The target is a cupin type-2 domain-containing protein from the Cyanobacteriota/Melainabacteria group.

Target sequence: MKRNVNYLLIAALCWTGLAAGAAAEPASVAAQRAAGPSAHQISQQIEYQAERPAKKVLFATPHYELILFAFDKGQNLPEHTEPFAAYVQLLEGEGILTLAGREIPLKAGEGFSLPADIPHGIKAPGRFKMLLLKQAGGH

Starting nanobody, numbered sequentially along the chain: QVQLQESGGGLVQAGGSLRLSCAASGNTSSIYFMGWYRQAPGKEREFVAGIIDGSTFYADSVKGRFTISRDNAKNTVYLQMNSLKPEDTAVYYCAAGAVNSRPLYWGQGTQVTVSS

Predicted structure:
């Protein structure tokens, strides 16, 4: 009956709504419980990747995009400009926002309002994740 | 909501100085950024200098020659331009960023011409 194990659980993945509070549940069981709308740890919605910073659009409307980024160590972005303003907030780790050549260190929980058309970039001396709110591109 | 008025442009010889002013009016309490951009003929508009929460920022091409400052009581930002070069010839635009706003607010521009 590996199913309830099911997911085999590989056993790995089992669903227990009732025992959820029992807490000592395996990580695979926790993954199987995400059945409906719920609050999320935003930083866990994206994983670091080796070749370039990871990017995931969390939410988009005609007016704005909310984007999650993960920068592994050394995944720098050289300075560039964007035609729209953005808000940056670090979620975990520590990163460096460069702004017209000036370095602005950011820690988890810190944010920065980035004006349109100012040169900016990223330095990643260690890994970090950040949230970006920007005006929807070009339209 | 926010109106910007530039002044102080003109014609100046290379090596000379000019001081630009930009006064903001309207809903100024939400302004977190004021700055200067410039656009030379046939080129894209580029950042020159700005103030965000009291900190100043400069494009590499103007560092050491230009100084931005702000009079908070008057919601006015100034650009002192020293050691001007012909490459500084452009229309200079004042810009402001407001909290919860979309794009920057822009002034009408003021011409700066630096002759050899």
């Amino acid at each position: 009956m590996k199913r309830n194990v099911n997911y085999l659980l590989i056993a790995a993945l089992c669903w227990t709504g009732l025992a959820a509070g029992a807490a000592a549940e395996p990580a695979s069981v926790a993954a199987q419980r995400a059945a409906g709308p719920s609050a999320h740890q935003i930083s866990q919605q994206i994983e670091y990747q080796a070749e370039r910073p990871a990017k995931k659009v969390l939410f988009a409307t005609p007016h704005y995009e909310l984007i999650l980024f993960a920068f592994d160590k050394g995944q720098n972005l050289p300075e560039h400009t964007e035609p729209f303003a953005a808000y940056v907030q670090l979620l975990e780790g520590e990163g460096i926002l460069t702004l017209a050549g000036r370095e602005i260190p950011l820690k988890a929980g810190e944010g920065f309002s980035l004006p349109a058309d100012i040169p900016h970039g990223i330095k990643a001396p260690g890994r970090f994740k950040m949230l970006l709110l920007k005006q929807a591109g070009g339209h | 909501q926010v109106q910007l008025q530039e002044s102080g442009g003109g014609l100046v010889q290379a090596g000379g100085s000019l001081r630009l002013s930009c006064a903001a009016s309207g809903n100024t309490s939400s302004i977190y950024f004021m700055g200067w951009y410039r656009q030379a003929p046939g080129k894209e508009r580029e950042f020159v200098a700005g103030i965000i929460d009291g900190s100043t920022f400069y494009a590499d091409s103007v560092k050491g020659r230009f100084t931005i400052s702000r009079d908070n009581a008057k919601n006015t930002v100034y650009l002192q331009m020293n050691s001007l070069k012909p490459e500084d010839t452009a229309v200079y635009y004042c810009a402001a960023g407001a909290v919860n706003s979309r794009p920057l607010y822009w002034g009408q521009g003021t011409q700066v011409t630096v002759s050899s």

All structures and changes in binding described here come from computation, not from measurement.

## Mutant 1: Y32G+T56I+Y58L

In the starting nanobody, which serves as the baseline, Y32 in CDR1 rests against target S113. In CDR2, the T56 backbone hydrogen-bonds to target R102, and Y58 grazes target A100. With Y32G+T56I+Y58L, predicted binding is reduced. The mutant cannot be placed reliably on the target, so its contacts are unknown. Loss of the Y32 ring is a plausible cause, but the substitutions cannot be separated.

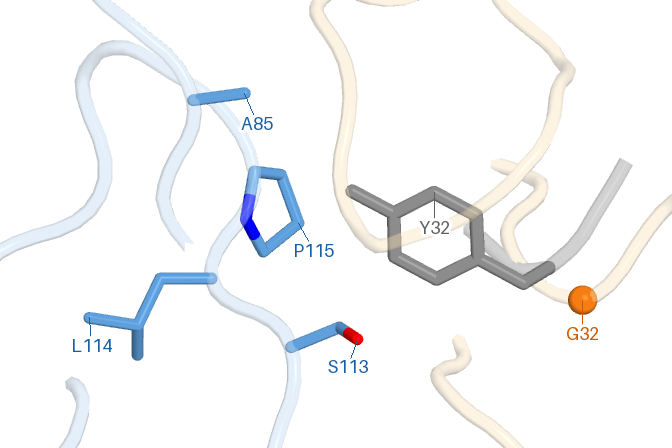
Y32G near target A85, S113, L114 and P115, with the old side chain in gray, the new residue in orange and target residues in blue. Dashes in these pictures mark polar contacts in a single prediction; the text follows the consensus of the predictions, so the two can differ.

## Mutant 2: F33K+S55Q+L104M

These substitutions replace F33 in CDR1, which lies against target P115, S55 in CDR2, which brushes target R102, and L104 in CDR3, which contacts target A116. Predicted binding is reduced, and no dependable model of the complex emerges. Aromatic rings stack well on proline, so a flexible, charged lysine may suit P115 poorly, although the other substitutions could also contribute.

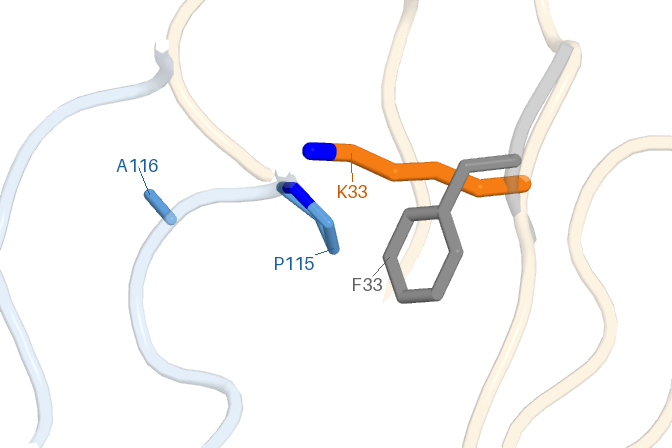
F33K beside target P115 and A116.

## Mutant 3: F33W+F57Y+R102G

F33W enlarges the ring on target P115, and F57Y adds a hydroxyl to the CDR2 ring that meets target L99, R102 and I104. R102G removes the binder's own CDR3 arginine, which only skims target A85 and Q135. Together they reduce predicted binding and leave the new contacts unresolved. Tryptophan may be too bulky, or glycine may loosen CDR3.

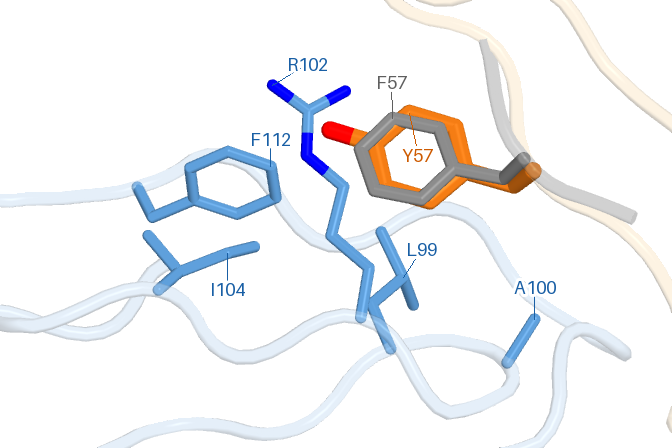
F57Y among target L99, A100, R102, I104 and F112.

## Mutant 4: L104F

L104F puts an aromatic ring in place of the CDR3 leucine that touches target A116. Predicted binding is reduced. The binding geometry is uncertain, but one inference is that the space beside this target loop does not readily hold a larger, rigid side chain.

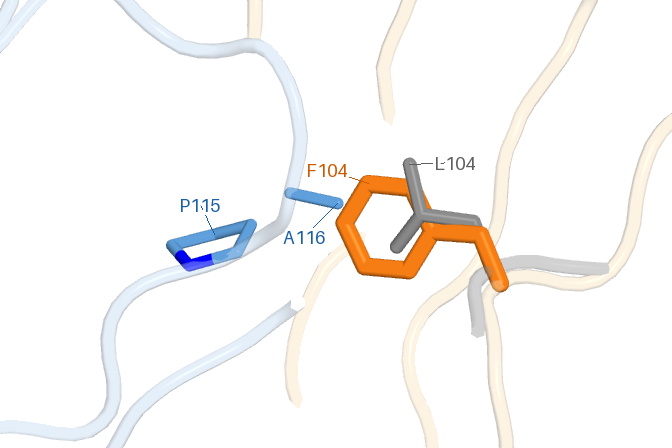
L104F laid onto the baseline pose, near target P115 and A116.

## Mutant 5: L104V

The same leucine against target A116 becomes a shorter, beta-branched valine. This reduces predicted binding, and the model gives no trustworthy contacts. Valine may fall short of the target loop while offering no polar interaction in exchange.

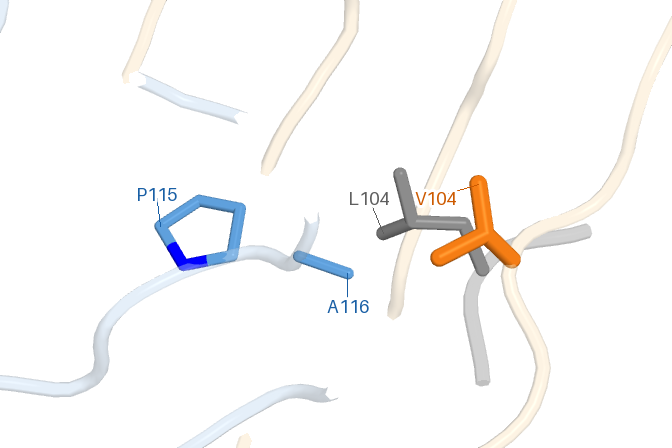
L104V next to target P115 and A116.

## Mutant 6: I52H

Binder I52 in CDR2 sits against target F112 and P115, and I52H makes it a polar ring. The result is reduced predicted binding, with no well-defined complex. Both target side chains are nonpolar, so burying histidine there would probably cost it hydrogen bonds to water without replacing them.

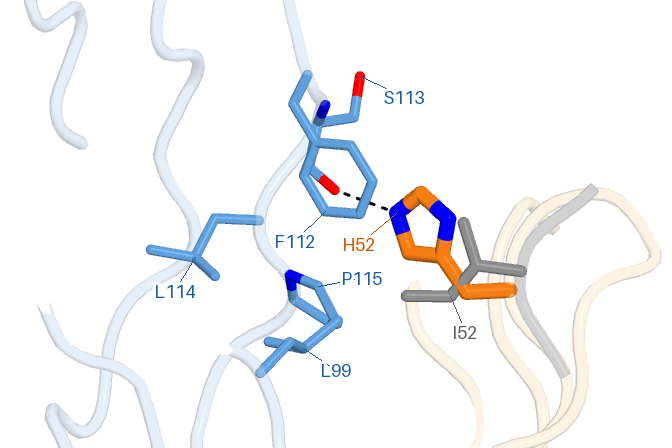
I52H with target L99, F112, S113, L114 and P115.

## Mutant 7: S55I+F57Y+Y58W

All of these substitutions fall in CDR2. S55 and Y58 have only marginal contact with target R102 and A100, respectively, whereas F57 is seated against target L99, R102 and I104. For the combination, predicted binding is reduced. Its placement is too uncertain to show why, though extra bulk at the edges of the contact may disturb the loop.

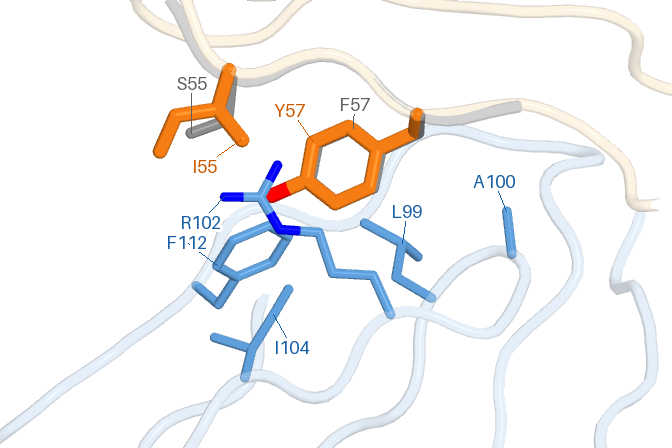
F57Y and S55I laid onto the baseline pose, with target L99, A100, R102, I104 and F112.

## Mutant 8: F33Y

F33Y adds a hydroxyl to the CDR1 ring that lies on target P115. Predicted binding is improved, and this mutant becomes the baseline. Y33 keeps the proline contact, while the hydrogen bond from binder framework residue Y37 moves from the backbone of target A116 to that of D117. Tyrosine may preserve the stacking while letting the loop settle a little differently, but the contacts show no direct role for its hydroxyl.

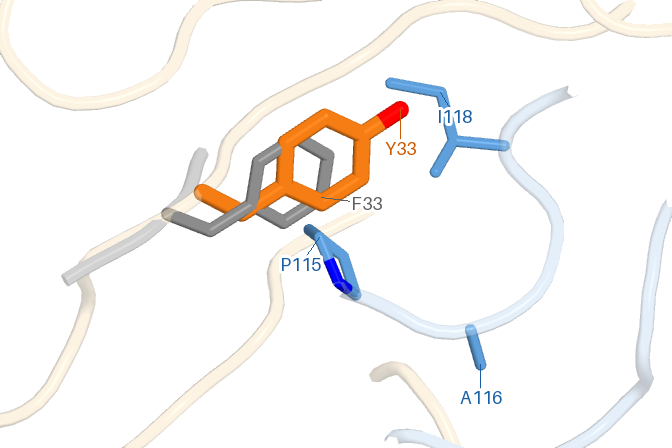
F33Y beside target P115, A116 and I118.

## Mutant 9: Y32M

In the new baseline, binder Y32 contacts both target S113 and P115. Replacing it with methionine sharply reduces predicted binding, and the nanobody no longer has a reliable position on the target. Because this substitution stands alone, it suggests that a flexible hydrophobic chain cannot reproduce the fit of the flat tyrosine ring.

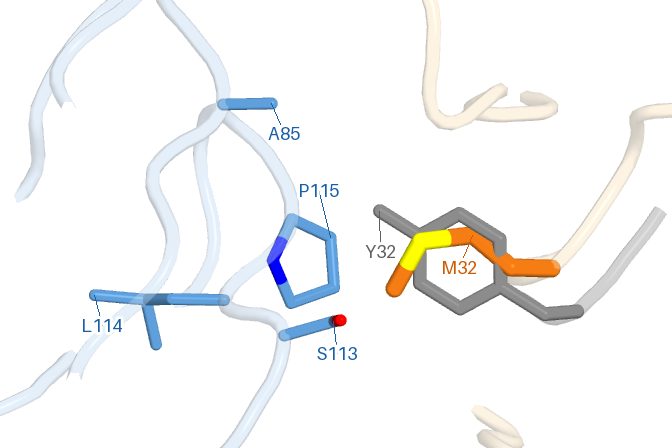
Y32M near target A85, S113, L114 and P115.

## Mutant 10: L104N

L104N exchanges the CDR3 leucine, now touching target A116 and D117, for an amide of similar size. Predicted binding is improved, and N104 joins Y33 in the baseline. The asparagine stays against A116 and gains hydrogen bonds to the A116 backbone and to D117. This part of the target appears to reward a compact polar partner, which would explain why neither phenylalanine nor valine helps.

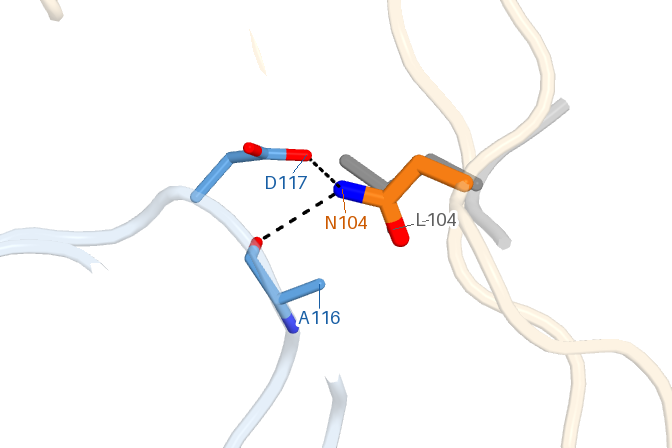
L104N with target A116 and D117.

## Mutant 11: Y33F+I52L+R102K

Each substitution is chemically conservative. Y33F removes the hydroxyl from the ring on target P115, I52L moves a branch in the side chain against target F112 and P115, and R102K replaces the binder arginine that now rests on target Q135. Predicted binding is greatly reduced, and no contacts can be assigned with confidence. Reversing the favorable F33Y probably contributes, but the share of each substitution is unknown.

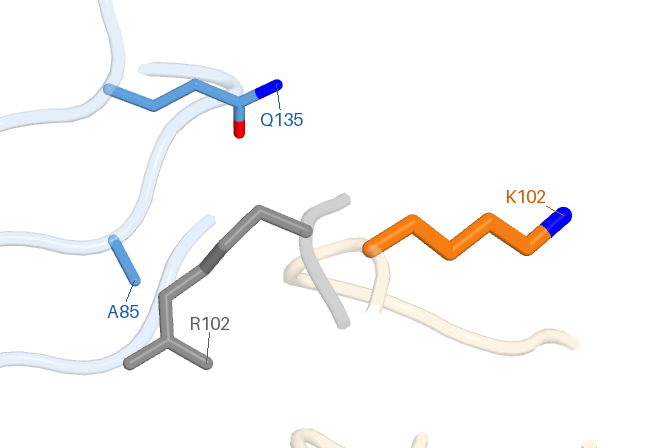
Binder R102K laid onto the baseline pose, near target A85 and Q135.

## Mutant 12: Y32F+P103N+N104D

This mutant alters Y32, which lies on target S113 and P115, P103 in CDR3, which grazes target P83, and N104, which hydrogen-bonds to target A116 and D117. A large reduction in predicted binding follows, and the complex is poorly defined. Aspartate cannot donate hydrogen bonds as asparagine does and would put a negative charge beside D117. That is a plausible penalty, although losing the tyrosine hydroxyl or the rigid proline may also matter.

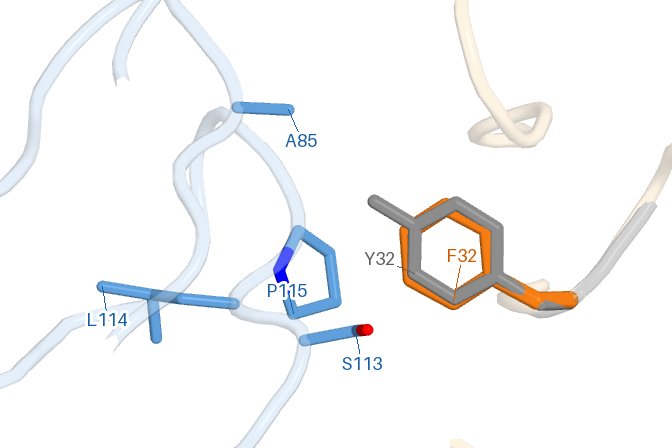
Y32F laid onto the baseline pose, with target A85, S113, L114 and P115.

## Mutant 13: R102P

R102P replaces the binder's CDR3 arginine, in contact with target Q135, with a proline directly before P103. Predicted binding is strongly reduced, and the modelled arrangement is unreliable. Consecutive prolines tightly restrict a backbone, so in this sequence context they may hold CDR3 in an unsuitable shape.

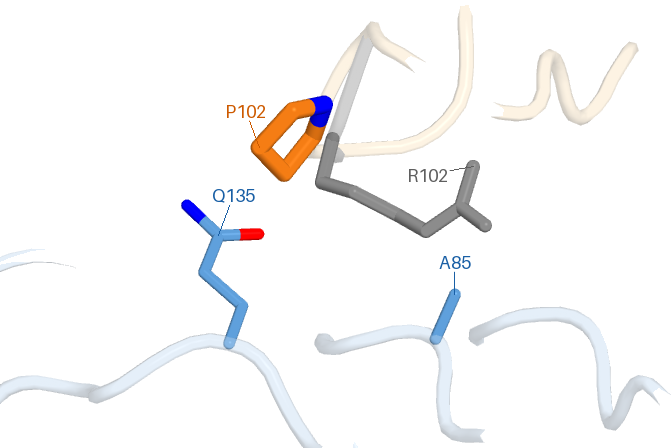
Binder R102P laid onto the baseline pose, beside target A85 and Q135.

## Mutant 14: F57Y+R102P+P103K

Here binder R102P is combined with F57Y and P103K. In the baseline, F57 meets target L99, R102, I104 and I118, binder R102 touches target Q135, and P103 lightly brushes target P83. Predicted binding is improved, and all three substitutions pass into the baseline.

Y57 keeps the same target neighbors. P102 lies against target F84 and Q135 and forms a main-chain hydrogen bond with the backbone of target A85, while K103 also contacts F84. Since R102P alone is strongly unfavorable, its effect depends on the accompanying changes. A likely reading is that moving the proline one position earlier lets CDR3 fit along the target strand. F57Y also appears in mutants 3 and 7 but is never isolated, so its contribution is unknown.

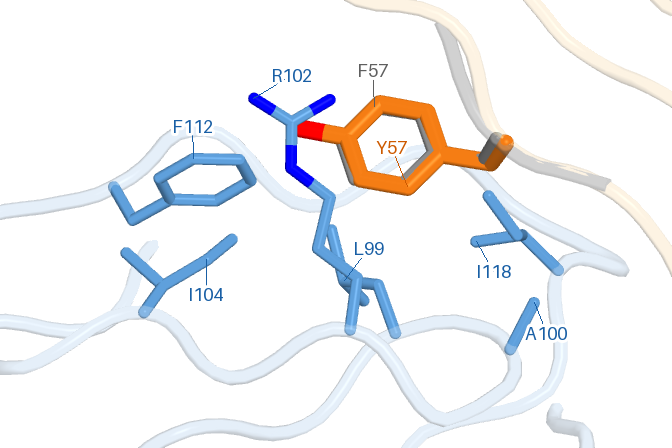
F57Y among target L99, A100, R102, I104, F112 and I118.

## Mutant 15: N104W

N104W places a bulky indole where the binder's asparagine hydrogen-bonds to the target A116 backbone and to D117. Predicted binding is reduced by a wide margin, and the mutant has no dependable placement. Tryptophan probably both loses the amide's hydrogen bonds and crowds the loop, in line with the result for phenylalanine.

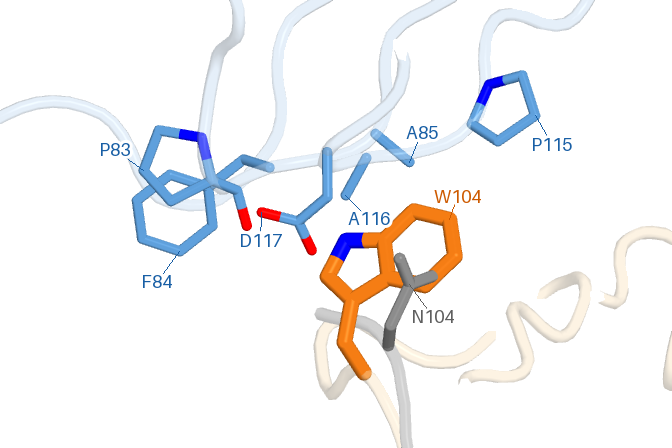
N104W laid onto the baseline pose, with target P83, F84, A85, P115, A116 and D117.

## Final design and target preferences

The best design is mutant 14, which carries F33Y+F57Y+R102P+P103K+L104N relative to the start. Its predicted binding is greatly improved over that of the starting nanobody, and its interface is modelled with moderate confidence.

Final sequence: QVQLQESGGGLVQAGGSLRLSCAASGNTSSIYYMGWYRQAPGKEREFVAGIIDGSTYYADSVKGRFTISRDNAKNTVYLQMNSLKPEDTAVYYCAAGAVNSPKNYWGQGTQVTVSS

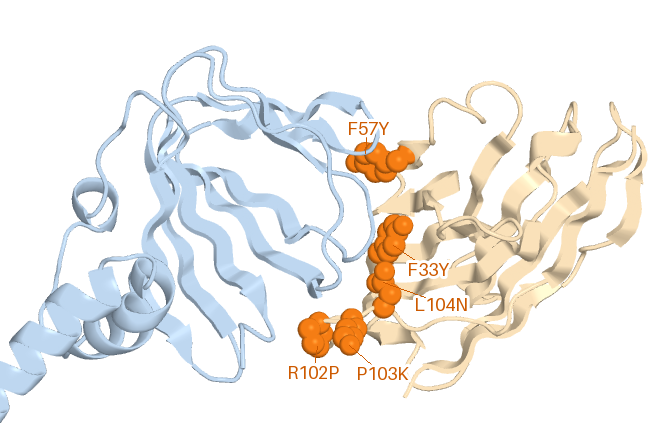
The whole final complex, with the target in pale blue, the binder in pale orange and side chains that differ from the start as orange spheres.

The predictions favor a binder that surrounds target P115 with aromatic and aliphatic side chains: tyrosines at positions 32 and 33, and an isoleucine at 52 that also reaches target F112. An aromatic ring at 57 covers target L99, R102, I104 and I118, beside the hydrogen bond from the T56 backbone to target R102. Framework F47, which is never varied, covers target A100, I118 and P119.

At target A116 and D117, the predicted preference is for a compact, neutral hydrogen-bonding residue, asparagine at binder position 104, with framework Y37 and W106 also engaging D117. Near target F84, A85 and Q135, the favored CDR3 has proline at 102 followed by lysine, a pairing tested only alongside Y57.

The predictions argue against methionine at binder position 32, histidine at 52, large aromatics or valine at 104, and consecutive prolines at 102 and 103. Glycine at 32, lysine at 33 and aspartate at 104 are also suspect, although they appear only in combination with other substitutions.